Minibinder design against clostridial HPr

The target was the phosphocarrier protein HPr from Clostridia.

Target sequence: MKTEKITLKNETGLHARPASEIVKIASKYQSTINLIVDGKTINAKSILNIMAAGIKSSTEIEIQCDGADEESAMKELLKAFENNFGE

Starting minibinder: DNVFEKELEFLKEDPRKFLEIVLRFVDEKNYKKLEKIFKEARKRGLSIAEVANRVLFYVPDDKIEDFVDALMELVRSQ

All structures and effects on binding described here came from computation, and none was measured in an experiment.

The first variant combined A49S, L56Y and M72L. In the starting template, Ala49 touched target Leu48, Leu56 lay against target Ser20 and Val23, and Met72 met target Leu48, Met51 and Ala52. It was predicted to bind worse. Ser49 hydrogen-bonded to target Ser46 and Tyr56 to the backbone of target Ser20, but Leu72 no longer reached Met51. Binder Asp61 also lost its salt bridge to target Lys24, and Phe57 and Val68 lost some packing. The new hydrogen bonds apparently did not make up for these losses.

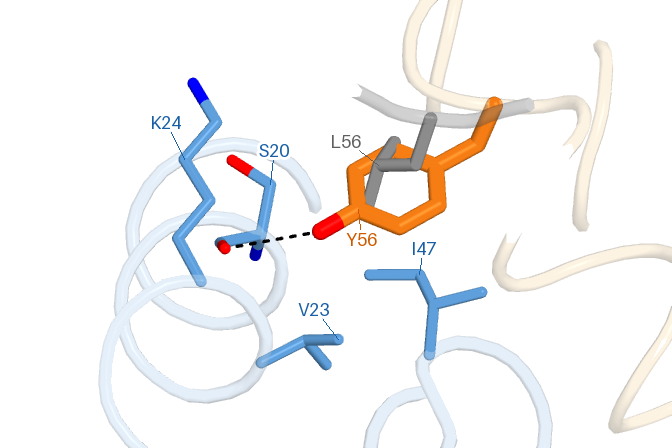
L56Y near target Ser20, Val23, Lys24 and Ile47, with the old side chain gray, the new one orange and target residues blue. In every panel, a dashed line is a polar contact in that particular model; the text follows the consensus of the predictions, so the two can differ.

I64A, M72L and V75E changed Met72 again, along with Ile64, which grazed target Ala16, Ser20 and Lys24, and Val75, which grazed target Leu48. The combination was computed to be strongly unfavorable, and no reliable complex was obtained. Shrinking nonpolar side chains and placing a charge beside a leucine may have weakened hydrophobic packing.

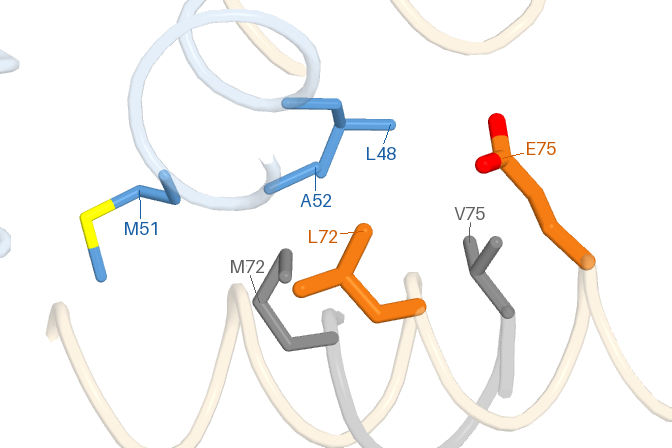
M72L and V75E near target Leu48, Met51 and Ala52.

Next came N53Q, I64L and E65L. Asn53 hydrogen-bonded to the backbone of target Lys45 and Ile47, while Ile64 and Glu65 lay by target Ala16. Predicted binding was much worse, with the binder's placement uncertain. Glutamine keeps the amide but holds it farther out, possibly spoiling the backbone hydrogen bonds.

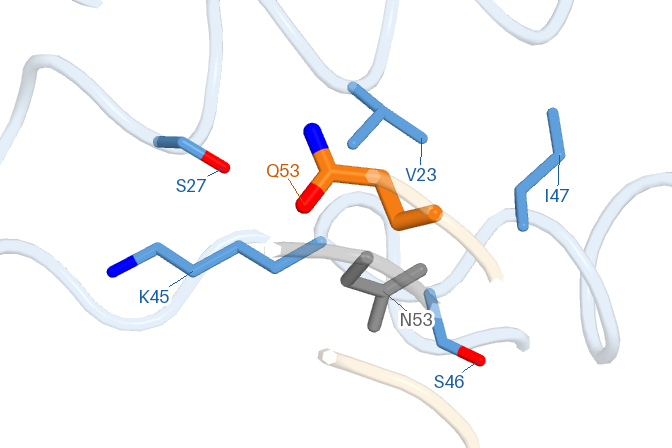
N53Q near target Lys45, Ser46 and Ile47.

A49Y, N53D and F57Q altered Ala49 beside target Leu48, the backbone-binding Asn53, and Phe57, which rested against target Lys24 and Ser27. This variant was predicted to bind much worse and had no dependable model. Aspartate cannot donate hydrogen bonds as asparagine does, though tyrosine's bulk or the missing phenyl ring could also have mattered.

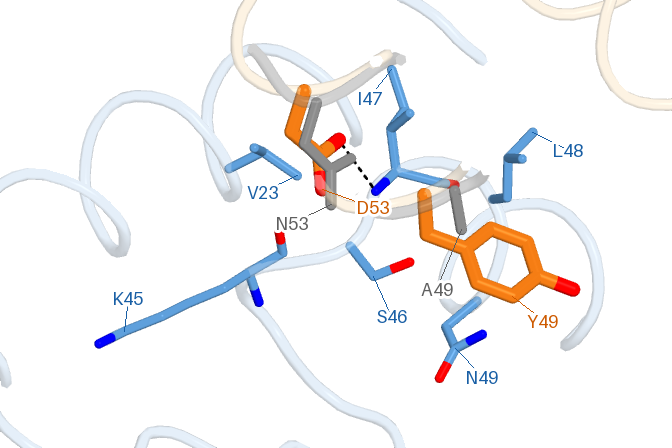
N53D and A49Y near target Lys45, Ser46, Ile47 and Leu48.

L56Y, F57H and V75R replaced the neighboring pair that covered target Ser20, Val23, Lys24 and Ser27, plus the valine near target Leu48. The set was computed to be unfavorable. Its geometry was uncertain, but all three replacements were more polar and may have suited nonpolar packing less well.

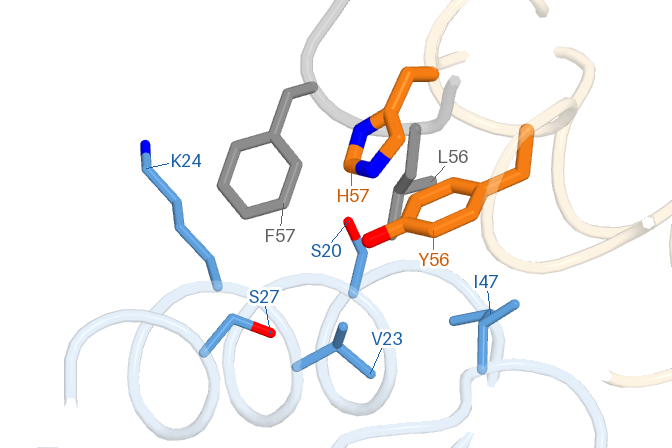
L56Y and F57H near target Ser20, Val23, Lys24 and Ser27.

In F57N, D61Q and V75F, the changes fell on Phe57 and Asp61, which both met target Lys24, and on Val75 near target Leu48. Binding was predicted to be much worse, and no convincing arrangement emerged. Losing both the ring and the negative charge beside that lysine was a plausible cause.

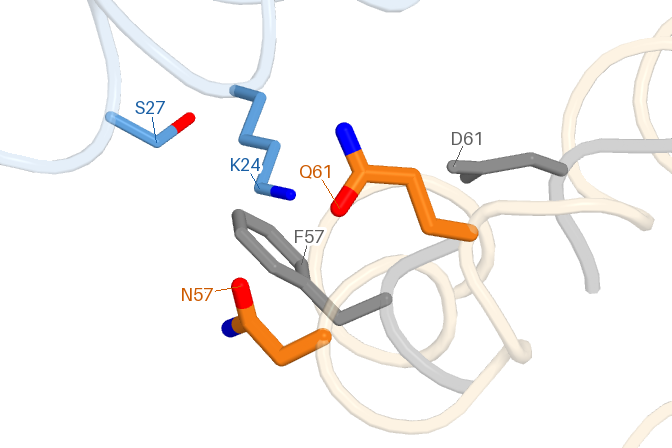
D61Q and F57N near target Lys24 and Ser27.

D27P, K43R and K63R changed residues in a loop, helix 3 and helix 5, none in lasting contact with the target. The variant was predicted to bind better and became the template. The new residues also stayed off the interface, but binder Val75 now settled against target Leu48. Proline may have stiffened the loop, although the contacts did not establish a cause.

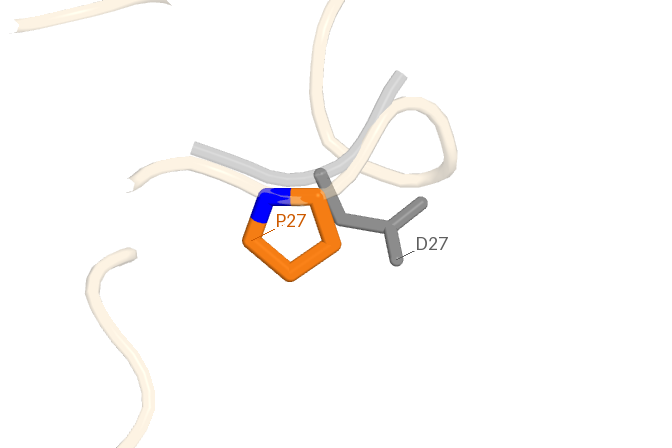
D27P, with no target residue close enough to draw.

P15M, I48V and E65D followed. Binder Pro15 and Ile48 had no regular target partner, whereas Glu65 in this template hydrogen-bonded to target His15 and touched Ala16. The changes were computed to be favorable and were carried forward. Asp65 only brushed target His15, Ala16 and Arg17, but Ile64 gained packing against target Ala16 and Ser20, and Leu71 against target Leu48. A closer fit of helix 5 may have outweighed the lost hydrogen bond.

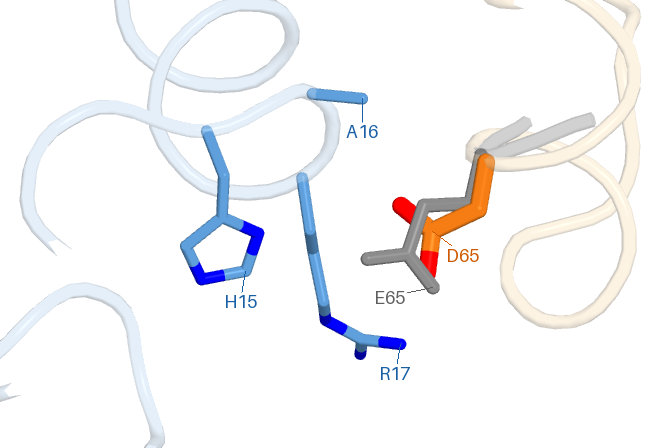
E65D near target His15, Ala16 and Arg17.

E9S, E35R and L74F, in helices 1, 3 and 5, replaced residues that did not consistently touch the target. This variant was predicted to bind better and took over as the template. The replacements formed no lasting target contacts either, leaving the gain unexplained.

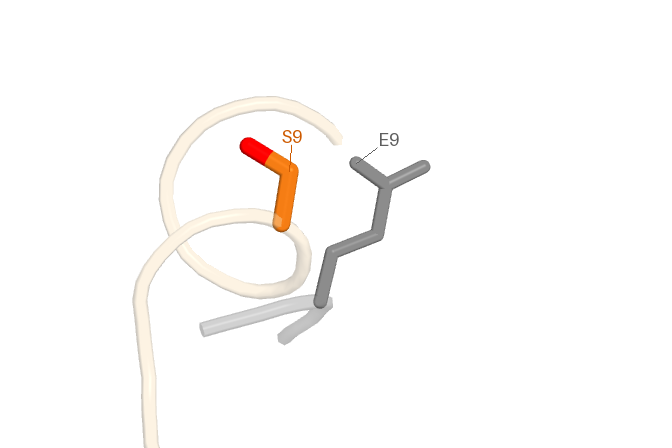
E9S, with no target residue within drawing range.

V59Q, D65Q and V68Y involved a loop valine off the interface, the lightly contacting Asp65, and Val68, which sat against target Ala16, Ile47 and Met51. They were computed to be highly unfavorable, with no trustworthy binding mode. Tyrosine may have been too large for the nonpolar site that valine occupied.

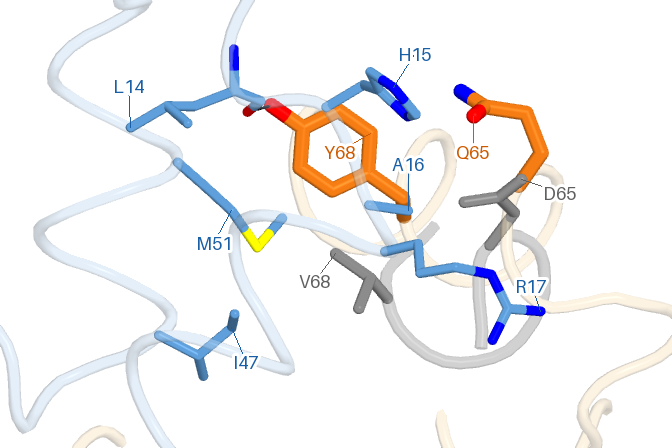
V68Y and D65Q near target His15, Ala16, Ile47 and Met51.

D61F, D62V and D65E changed three aspartates near target Arg17. Asp61 by now made a backbone hydrogen bond with that arginine, while also lying near the like-charged target Glu21. The variant was predicted to bind much worse. None of the new residues kept steady contact, and Val68 lost target Ile47, despite added packing by Ala49, Phe57 and Leu71. Since earlier templates had tolerated Glu65, removing the other two charges beside the arginine was the likelier cause.

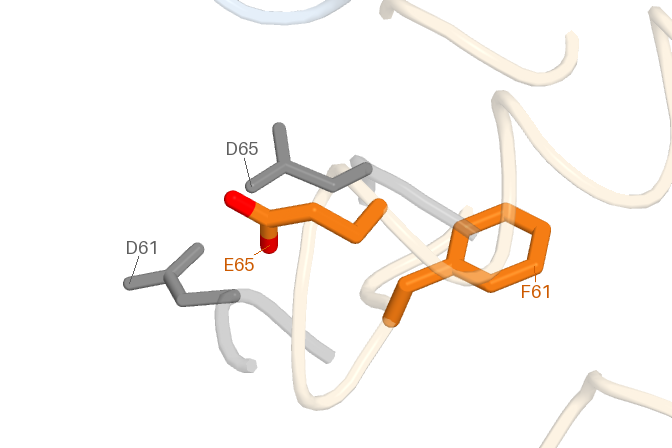
D61F and D65E, with the old binder overlaid on the new pose and no target residue close enough to draw.

A52K, D65Y and L71S replaced Ala52, just touching target Ile47, Asp65 by target Ala16, and Leu71, against target Leu48. Predicted binding was far worse, and the complex could not be modelled with confidence. Lysine may have crowded the isoleucine, while serine offered little nonpolar surface to the leucine.

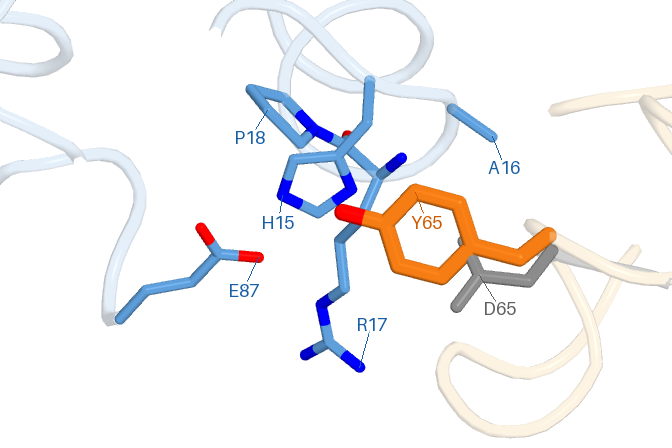
D65Y overlaid on the template's pose, near target His15, Ala16 and Arg17.

N53K, L56Y and M72I altered the backbone-binding Asn53, Leu56, which now spanned target Ser20, Val23 and Ile47, and Met72, against target Met51. The combination was computed to be very unfavorable and gave no reliable structure. Lysine probably could not reproduce the amide's hydrogen bonds, and tyrosine may have fitted the leucine's site poorly.

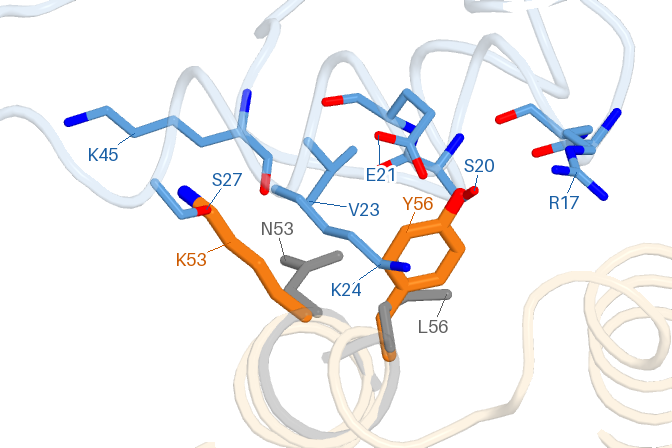
L56Y and N53K overlaid on the template's pose, near target Ser20, Val23 and Lys45.

F57N, V59E and V68K changed Phe57 at target Lys24 and Ser27, the noncontacting Val59, and Val68 at target Ala16, Ile47 and Met51. The variant was predicted to bind much worse, its position on the target unresolved. Burying lysine's charge among those nonpolar residues would likely have been costly.

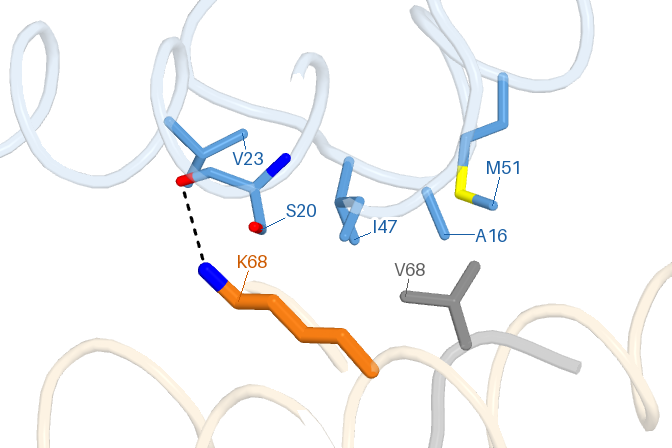
V68K near target Ala16, Ile47 and Met51.

N53A, F57M and V59L replaced the amide bound to the target's backbone, the ring over target Lys24 and Ser27, and the same loop valine. They were computed to be strongly unfavorable. Ala53 made no hydrogen bonds, and Met57 retained only Lys24. Leu56 gained that lysine, but both it and Val68 lost target Ile47, suggesting that Asn53 or Phe57 had helped seat the surrounding residues.

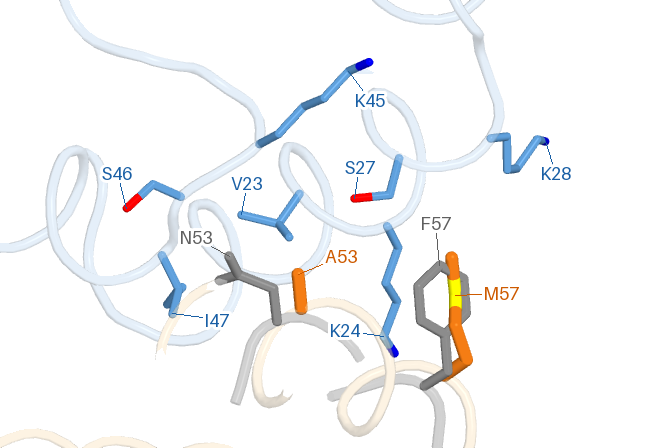
N53A and F57M near target Lys24, Ser27, Lys45 and Ile47.

A52R, V59S and L71I changed Ala52 near target Ile47, Val59 off the interface and Leu71 at target Leu48. Binding was predicted to be far worse, without a credible complex. As with lysine earlier, a long charged side chain at position 52 may have lacked room.

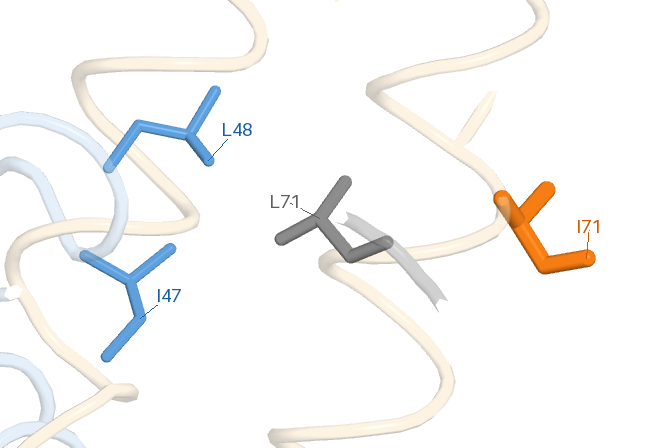
L71I overlaid on the template's pose, near target Ile47 and Leu48.

N53E, L56D and I64V affected Asn53 and Leu56, both touching target Ile47, and Ile64, against target Ala16 and Ser20. The set was computed to be highly unfavorable, and its placement was unreliable. The carboxylates probably served neither as hydrogen-bond donors nor as nonpolar cover.

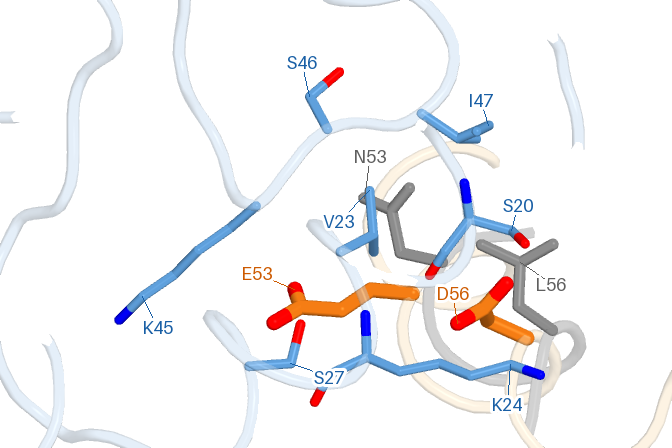
N53E and L56D overlaid on the template's pose, near target Ser20, Val23, Lys45 and Ile47.

F57Q, D61S and D65F replaced the ring at target Lys24 and Ser27 and two aspartates near target Arg17. This variant was predicted to bind much worse and yielded no dependable model. Reduced packing and less negative charge beside the basic residues may both have contributed.

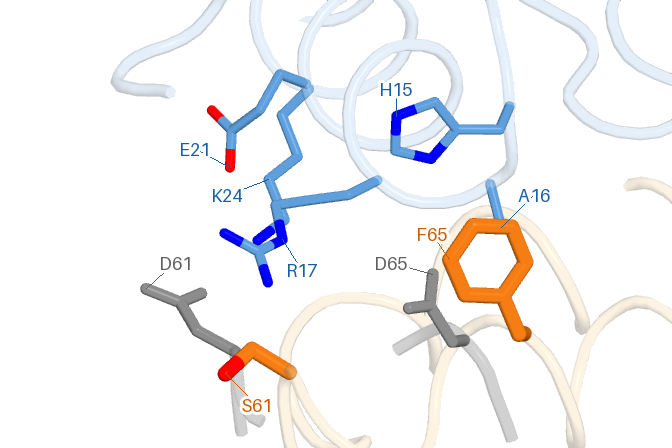
D65F and D61S near target His15, Arg17, Glu21 and Lys24.

The best design overall carried E9S, P15M, D27P, E35R, K43R, I48V, K63R, E65D and L74F. It was predicted to bind much better than the start, with a confidently modelled interface.

Final sequence: DNVFEKELSFLKEDMRKFLEIVLRFVPEKNYKKLRKIFKEARRRGLSVAEVANRVLFYVPDDRIDDFVDALMEFVRSQ

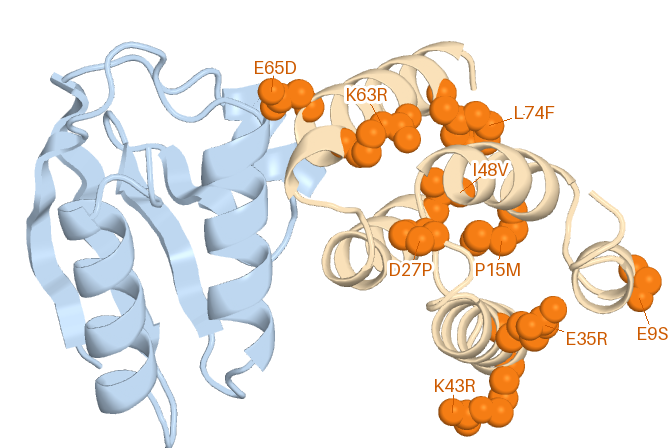
The final complex, with the target pale blue, the binder pale orange and side chains differing from the start as orange spheres.

The predictions favored keeping the interface on binder helices 4 and 5, with gains coming from changes mostly outside it. Because changes always came in groups, preferences at single positions remained inferences. Helix 4 was best served by Asn53's short amide on the backbone of target Lys45 and Ile47, aliphatic Leu56 against target Ser20, Val23 and Ile47, and aromatic Phe57 over target Lys24 and Ser27. On helix 5, the favored side chains were acidic at positions 61 and 65, near target Arg17, and nonpolar at Ile64, Val68, Leu71, Met72 and Val75, covering target Ala16, Ile47, Leu48 and Met51. The predictions argued against replacing Asn53 or Phe57, enlarging Ala52, Leu56 or Val68, removing the acids near Arg17, and putting charged or polar groups against the target's hydrophobic patch.